The starting design is a 126-residue nanobody directed at a response regulator transcription factor from Nonomuraea, possibly a single domain of that protein. A structure prediction model supplies every structure and binding outcome here, and none has been measured.

Target: MRVEDAAFDSVFTSLSKREAEVMDLIATGQSNGEIAQRLFLSEKTVKNHVNRIYAKLGVDSRVRAIGLWRSRQE

Starting nanobody: DVQLVESGGGLVQAGGSLRVSCAASGRTSGSYAMGWFRQAPGKEREFVAAIIWGNGNTYYADSVKGRFTISRDSAKNTVYLQMNSLKPEDTAVYYCAAVDILRLRRLFNGGNADYWGQGTQVTVSS

Residues are numbered sequentially along each chain, without an antibody numbering scheme. CDR3 lies against the target's helices: Leu104, Arg105 and Phe108 gather around target Phe8, Ile101 and Leu102 pack near target Leu68 and Gly67, and Asp100 forms a salt bridge with target Arg64. In CDR2, Asn55 hydrogen-bonds to the backbone of target Ala55 and Lys56, while Tyr59 rests on target Ser10 and Val11. In CDR1, Ser31 hydrogen-bonds to target Asp60. Each trial modifies the best design so far, called the incumbent.

## Trial 1: I52T/L104N

With I52T/L104N, predicted binding is much weaker, and no reliable pose emerges. Binder Leu104 normally packs against target Phe8, Val11 and Leu68, whereas Ile52 only grazes target Leu57 and Gly58. Putting a polar amide on that hydrophobic patch is a plausible cause, but neither swap is tested alone.

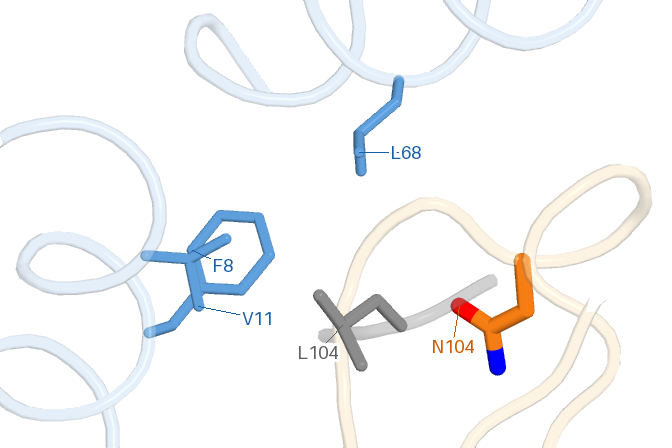
L104N laid onto the earlier pose beside target Phe8, Val11 and Leu68, with the old side chain gray, the new one orange and target residues blue. Throughout, dashed lines are the polar contacts of just the one model drawn; some don't hold up in repeat predictions, and the text doesn't count them.

## Trial 2: G54R

G54R makes predicted binding stronger. Glycine at this CDR2 position hardly reaches target Gly58, but arginine lies along the target loop from Gly58 through Val59 to Asp60. The added packing, with a positive charge near an acid, probably outweighs the contacts lost between binder Tyr59 and target Ser10 and between binder Phe108 and target Glu4. This variant becomes the incumbent.

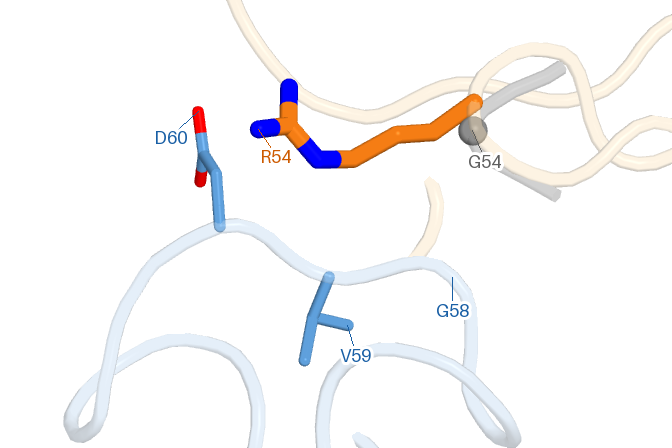
G54R beside target Gly58, Val59 and Asp60.

## Trial 3: N57Q

Predicted binding is weaker with N57Q. Both asparagine and the longer glutamine merely brush target Lys56 from CDR2, so the contacts do not explain the decline. Asn57 stays.

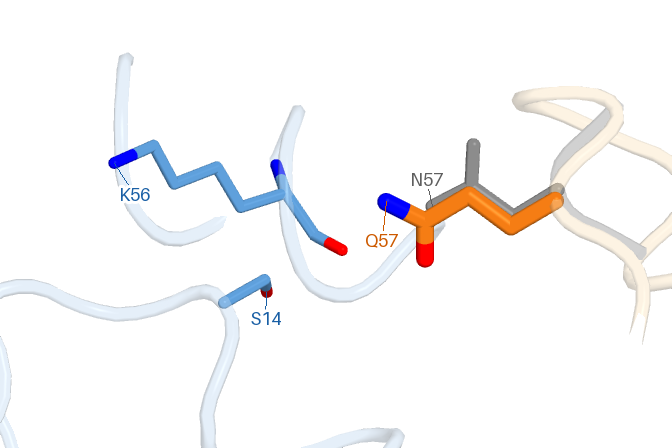
N57Q near target Ser14 and Lys56.

## Trial 4: F108A

F108A leaves predicted binding much weaker, without a dependable pose. The CDR3 phenylalanine covers target Ala7, Phe8 and Val11. Alanine's methyl group is presumably too small to fill this nonpolar site, and the swap is dropped.

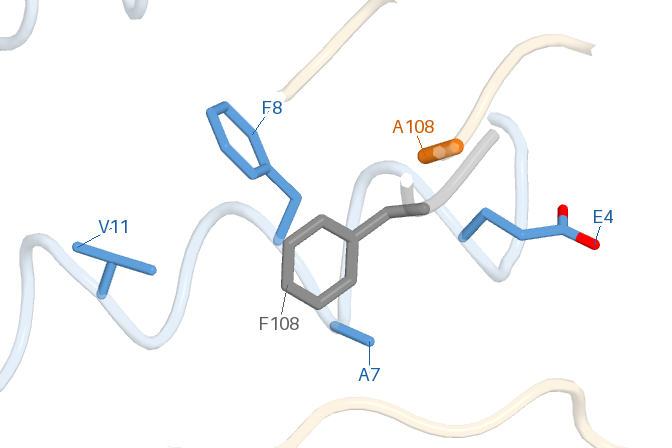
F108A with target Glu4, Ala7, Phe8 and Val11.

## Trial 5: S31I

After S31I, predicted binding is much weaker. Binder Ser31 hydrogen-bonds to the side chain and backbone of target Asp60; isoleucine has no hydroxyl and keeps no steady contact. The pose shifts, and binder Asp100 and Leu102 lose target Arg64. New contacts, including a salt bridge from binder Arg54 to target Asp60, apparently cannot compensate.

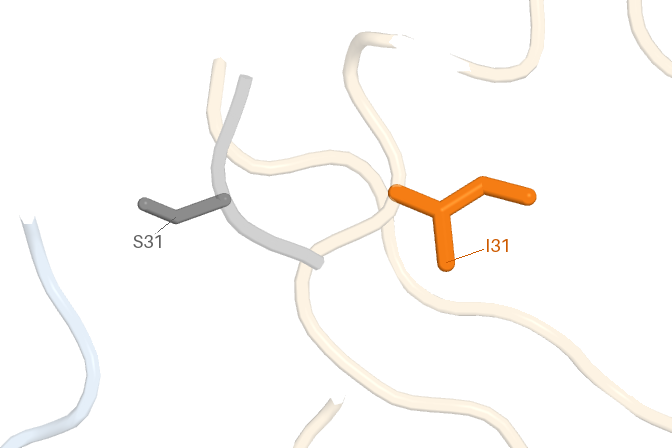
S31I with the old binder laid onto the new pose, and no target residue close enough to be drawn.

## Trial 6: D100T

D100T gives weaker predicted binding. Neutral threonine cannot maintain the CDR3 salt bridge to target Arg64, and neighbouring Ile101, Leu102 and Leu104 each lose some packing. Binder Tyr32 gains contacts with target Leu57, Gly58 and Leu68, but the result suggests that an acid facing Arg64 is worth more.

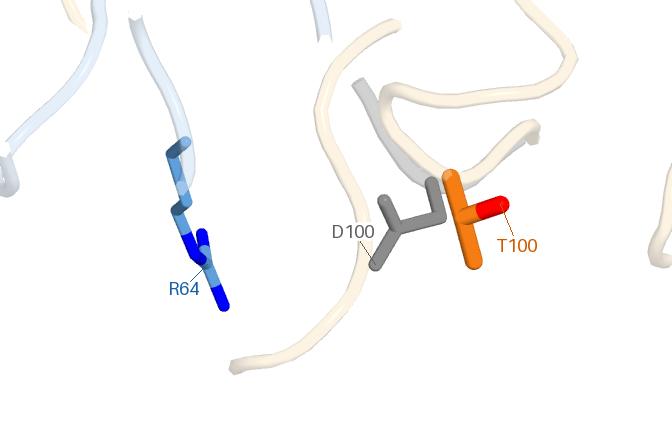
D100T beside target Arg64.

## Trial 7: N57P

Predicted binding becomes much weaker with N57P. Proline skims target Lys56 just as asparagine does, while binder Asn55 loses its packing on target Gly58 and Tyr59 regains target Ser10. These changes explain little. Since glutamine also does worse, asparagine may support the shape of CDR2, which proline's rigid ring could distort.

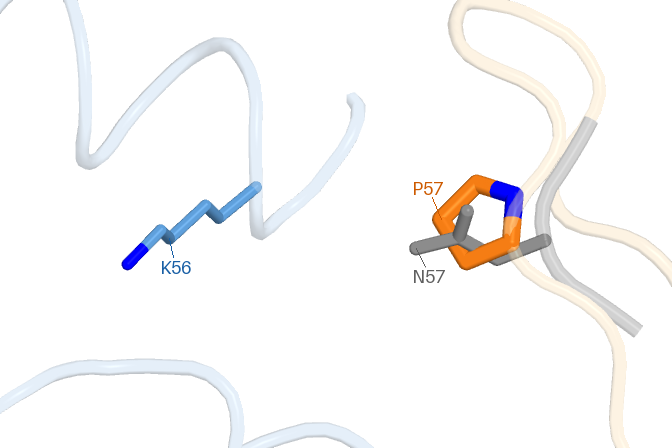
N57P near target Lys56.

## Trial 8: F108R

For F108R, predicted binding is much weaker, and the model finds no trustworthy pose. Arginine restores the bulk that alanine lacks but brings a charge to target Ala7, Phe8 and Val11. Together, the two swaps suggest that this site needs a side chain that is both large and nonpolar.

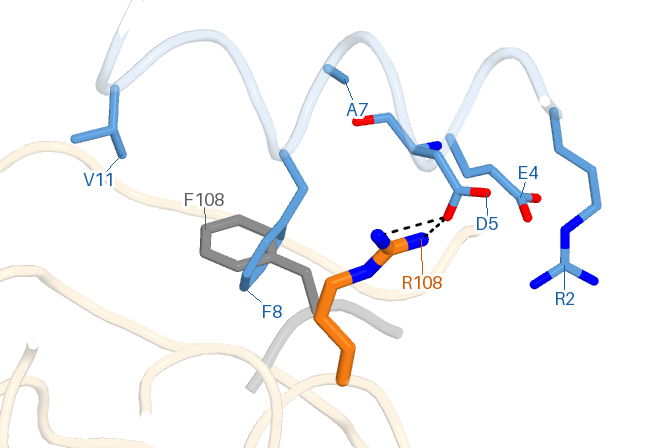
F108R with target Glu4, Asp5, Ala7, Phe8 and Val11.

## Trial 9: R105N

R105N results in weaker predicted binding. In the incumbent, this CDR3 arginine packs on target Phe8, forms a salt bridge with Asp5 and hydrogen-bonds to the backbone of Ser71 and Arg72. Asparagine keeps only the Phe8 contact, probably for lack of reach and charge. Modest packing gains by binder Tyr59 and Asn109 do not make up the difference.

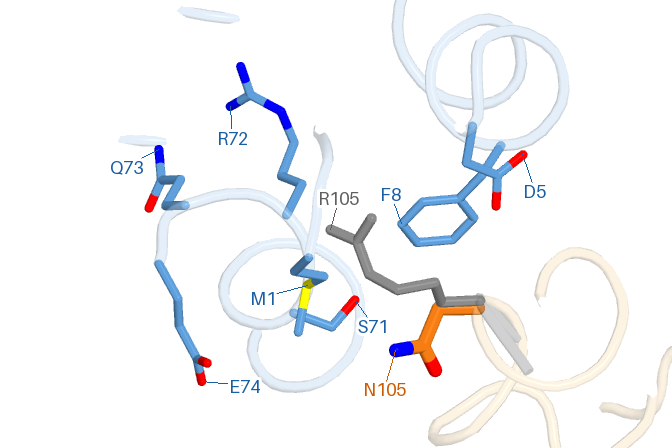
R105N among target Asp5, Phe8, Ser71 and Arg72.

## Trial 10: Y59V/N109L

The pair Y59V/N109L yields weaker predicted binding. Binder position 59 trades target Val11 for Ala7, and Phe108 also loses Val11. In CDR3, leucine at 109 packs on target Asp5 as well as Glu4, which asparagine already touched. A hydrophobic group may suit those acids poorly, but this trial cannot separate the swaps. Neither is kept.

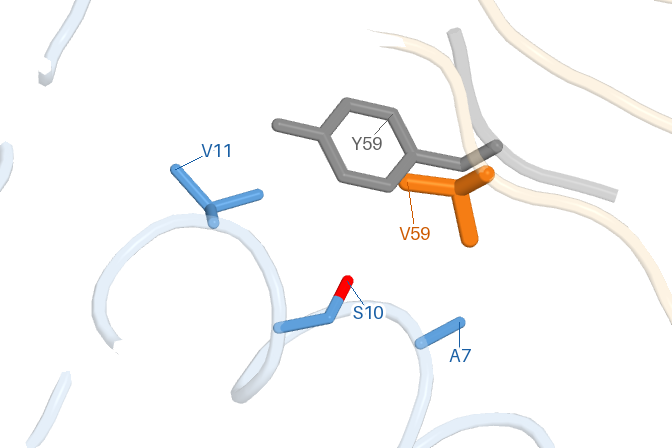
Y59V near target Ala7, Ser10 and Val11.

## Trial 11: I101E/L107F

With I101E/L107F, predicted binding is stronger, and the variant becomes the incumbent. Binder Ile101 packed on target Val59; glutamate instead lies against target Arg64 and Leu68 and takes over the Arg64 salt bridge from Asp100. In CDR1, the Gly30 backbone now hydrogen-bonds to Arg64, and Tyr32 engages target Leu57 and Gly58, although binder Leu102 and Leu104 lose some packing.

Position 107 has no steady target contact as either residue. That makes glutamate the likelier contributor, though an indirect effect of Phe107 remains possible.

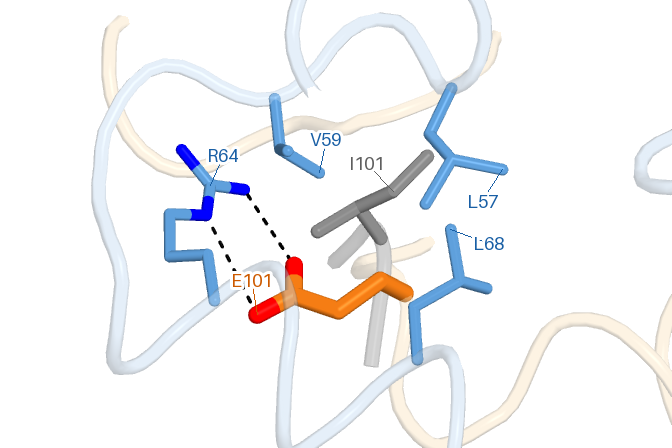
I101E with target Leu57, Val59, Arg64 and Leu68.

## Trial 12: Y59D

Y59D makes predicted binding much weaker. Tyrosine packs on target Ser10 and Val11, whereas aspartate touches Ala7 and hydrogen-bonds to Ser10, with binder Ile52 picking up Val11. The new bond probably does not repay the cost of partly burying a charge on this largely nonpolar helix face.

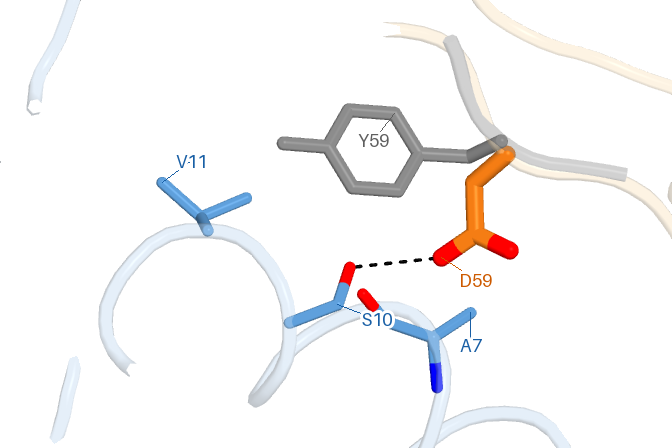
Y59D near target Ala7, Ser10 and Val11.

## Trial 13: R54I/E101I

Predicted binding is weaker for R54I/E101I. Isoleucine at 54 still packs along target Gly58 to Asp60, and isoleucine at 101 rests on target Val59 and Leu68, but the salt bridges to Asp60 and Arg64 disappear. Binder Ser31 regains Asp60 while Gly30 and Tyr32 lose their hydrogen bonds. Charge pairing seems valuable here, though each swap's share is unknown.

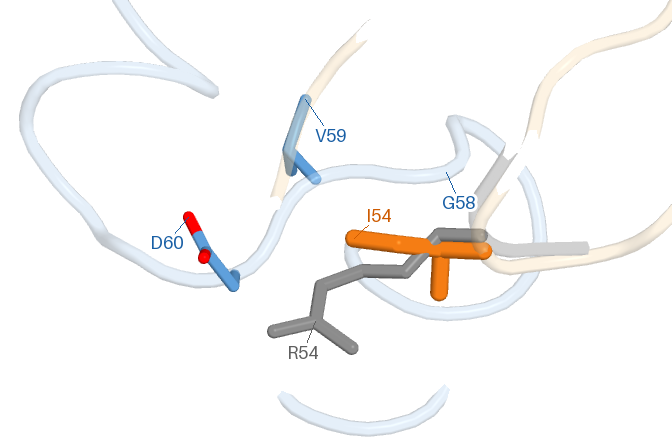
R54I beside target Gly58, Val59 and Asp60.

## Trial 14: S31H

S31H leads to weaker predicted binding. Binder Ser31 now only grazes target Arg64, whereas histidine packs on it and hydrogen-bonds to target Asp60. Binder Asp100 also recovers its salt bridge. However, Gly30 and Tyr32 lose their hydrogen bonds to target Arg64 and Leu57, suggesting that the larger side chain disrupts a better CDR1 arrangement.

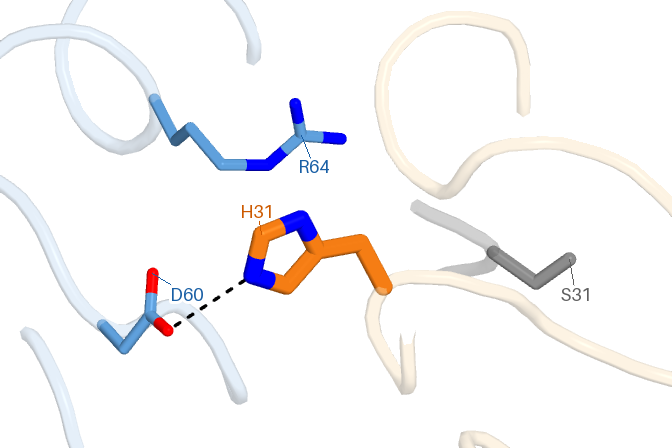
S31H beside target Asp60 and Arg64.

## Trial 15: R105M/F108L

With R105M/F108L, predicted binding is much weaker, and no convincing pose remains. Methionine cannot reproduce arginine's bonds to target Asp5 and the Arg72 backbone, and leucine offers target Ala7, Phe8 and Val11 less surface than phenylalanine. Hydrophobicity alone appears insufficient for this CDR3 pair, but either swap could dominate.

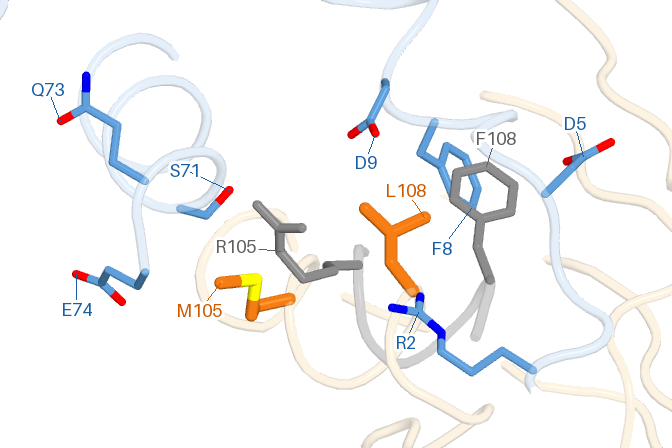
R105M/F108L near target Asp5, Phe8, Ser71 and Glu74.

## Trial 16: S31T/E101D

S31T/E101D gives much weaker predicted binding. Threonine at 31 makes no steady contact, where serine lightly touched target Arg64. Aspartate at 101 retains the Arg64 salt bridge but loses glutamate's packing on Arg64 and Leu68, and binder Tyr32 loses target Val59. This trial alone cannot assign the loss to either swap.

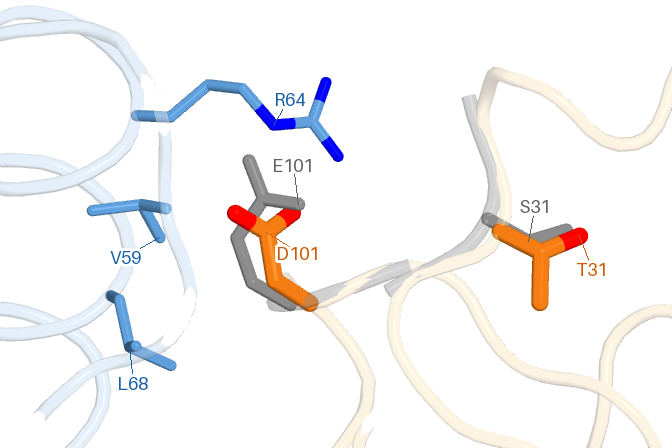
S31T/E101D with target Val59, Arg64 and Leu68.

## Trial 17: E101D

E101D alone also leaves predicted binding much weaker, so a large loss does not require S31T. Again the salt bridge survives while the packing on target Arg64 and Leu68 goes. Binder Gly30 loses Arg64 too, and Tyr32 loses target Val59. Glutamate's extra methylene probably lets it pack and pair its charge at once, so Glu101 stays.

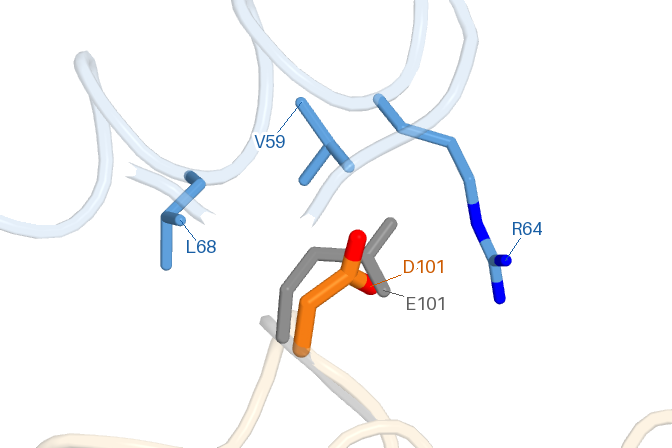
E101D with target Val59, Arg64 and Leu68.

## Trial 18: Y59V

Predicted binding is stronger with Y59V, which is carried forward. Valine gives up tyrosine's contacts with target Ser10 and Val11 and packs on Ala7, while binder Ile52 takes up Val11. Aspartate produced a similar rearrangement with the opposite outcome, suggesting that a compact side chain helps here if it is nonpolar.

Trial 10 included this swap, but alongside N109L and before I101E/L107F. Either difference could explain why it fared worse there.

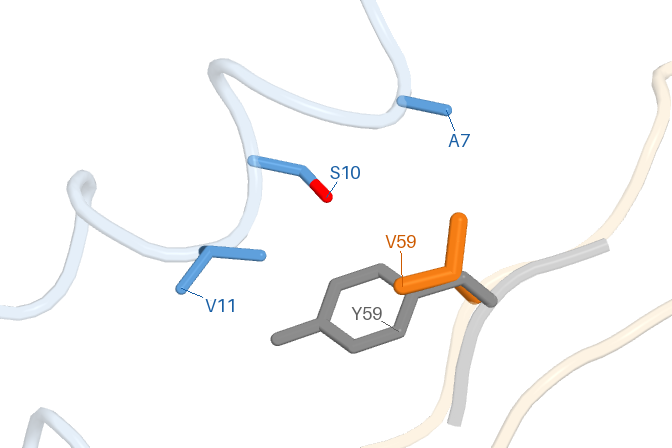
Y59V near target Ala7, Ser10 and Val11.

## Trial 19: S31D/E101I

S31D/E101I makes predicted binding weaker. Unlike serine, aspartate at 31 forms a salt bridge with target Arg64, but it also sits close to the like charge of target Asp60. Isoleucine at 101 trades Arg64 for target Val59, and binder Asp100 resumes its salt bridge. Binder Gly30 and Tyr32 again lose their hydrogen bonds. Repulsion and the loss of glutamate may both contribute, and the incumbent stands.

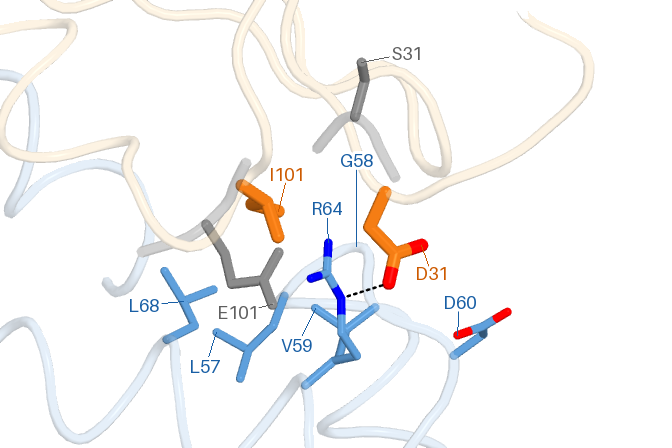
S31D/E101I with target Val59, Asp60, Arg64 and Leu68.

## The final design

The best design overall comes from trial 18 and carries G54R/Y59V/I101E/L107F. Its predicted binding is much stronger than that of the starting nanobody, and its interface is modelled with confidence.

Final nanobody: DVQLVESGGGLVQAGGSLRVSCAASGRTSGSYAMGWFRQAPGKEREFVAAIIWRNGNTVYADSVKGRFTISRDSAKNTVYLQMNSLKPEDTAVYYCAAVDELRLRRFFNGGNADYWGQGTQVTVSS

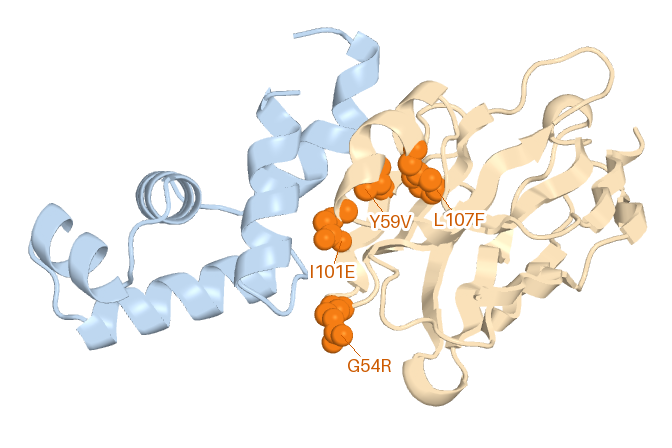
The final complex, with the target pale blue, the binder pale orange and side chains that differ from the start shown as orange spheres.

## What the predictions favor

On the target's hydrophobic surface around Ala7, Phe8 and Val11, the predictions favor an aromatic ring at binder position 108, supported by Leu104, Ile52 and a compact valine at 59. Introducing a charge at 108 or 59, or removing the ring at 108, is strongly disfavored.

Around that surface, they favor long side chains that both pack and pair charges. Binder Glu101 meets target Arg64 and Leu68, Arg54 follows the target loop to Asp60, and Arg105 lies on target Phe8 while reaching Asp5, Glu74 and the Arg72 backbone. Shortening 101 or 105 weakens predicted binding, even when the charge at 101 is preserved.

The modelled interface also uses backbone hydrogen bonds: from binder Ser29 and Gly30 to target Arg64, and from binder Tyr32 and Asn55 to the target's main chain at Ala55 to Leu57. The predictions favor keeping a small serine at binder position 31 and asparagine at 57, although neither makes much contact in the end. They disfavor bulkier residues at these positions, even one that adds contacts of its own.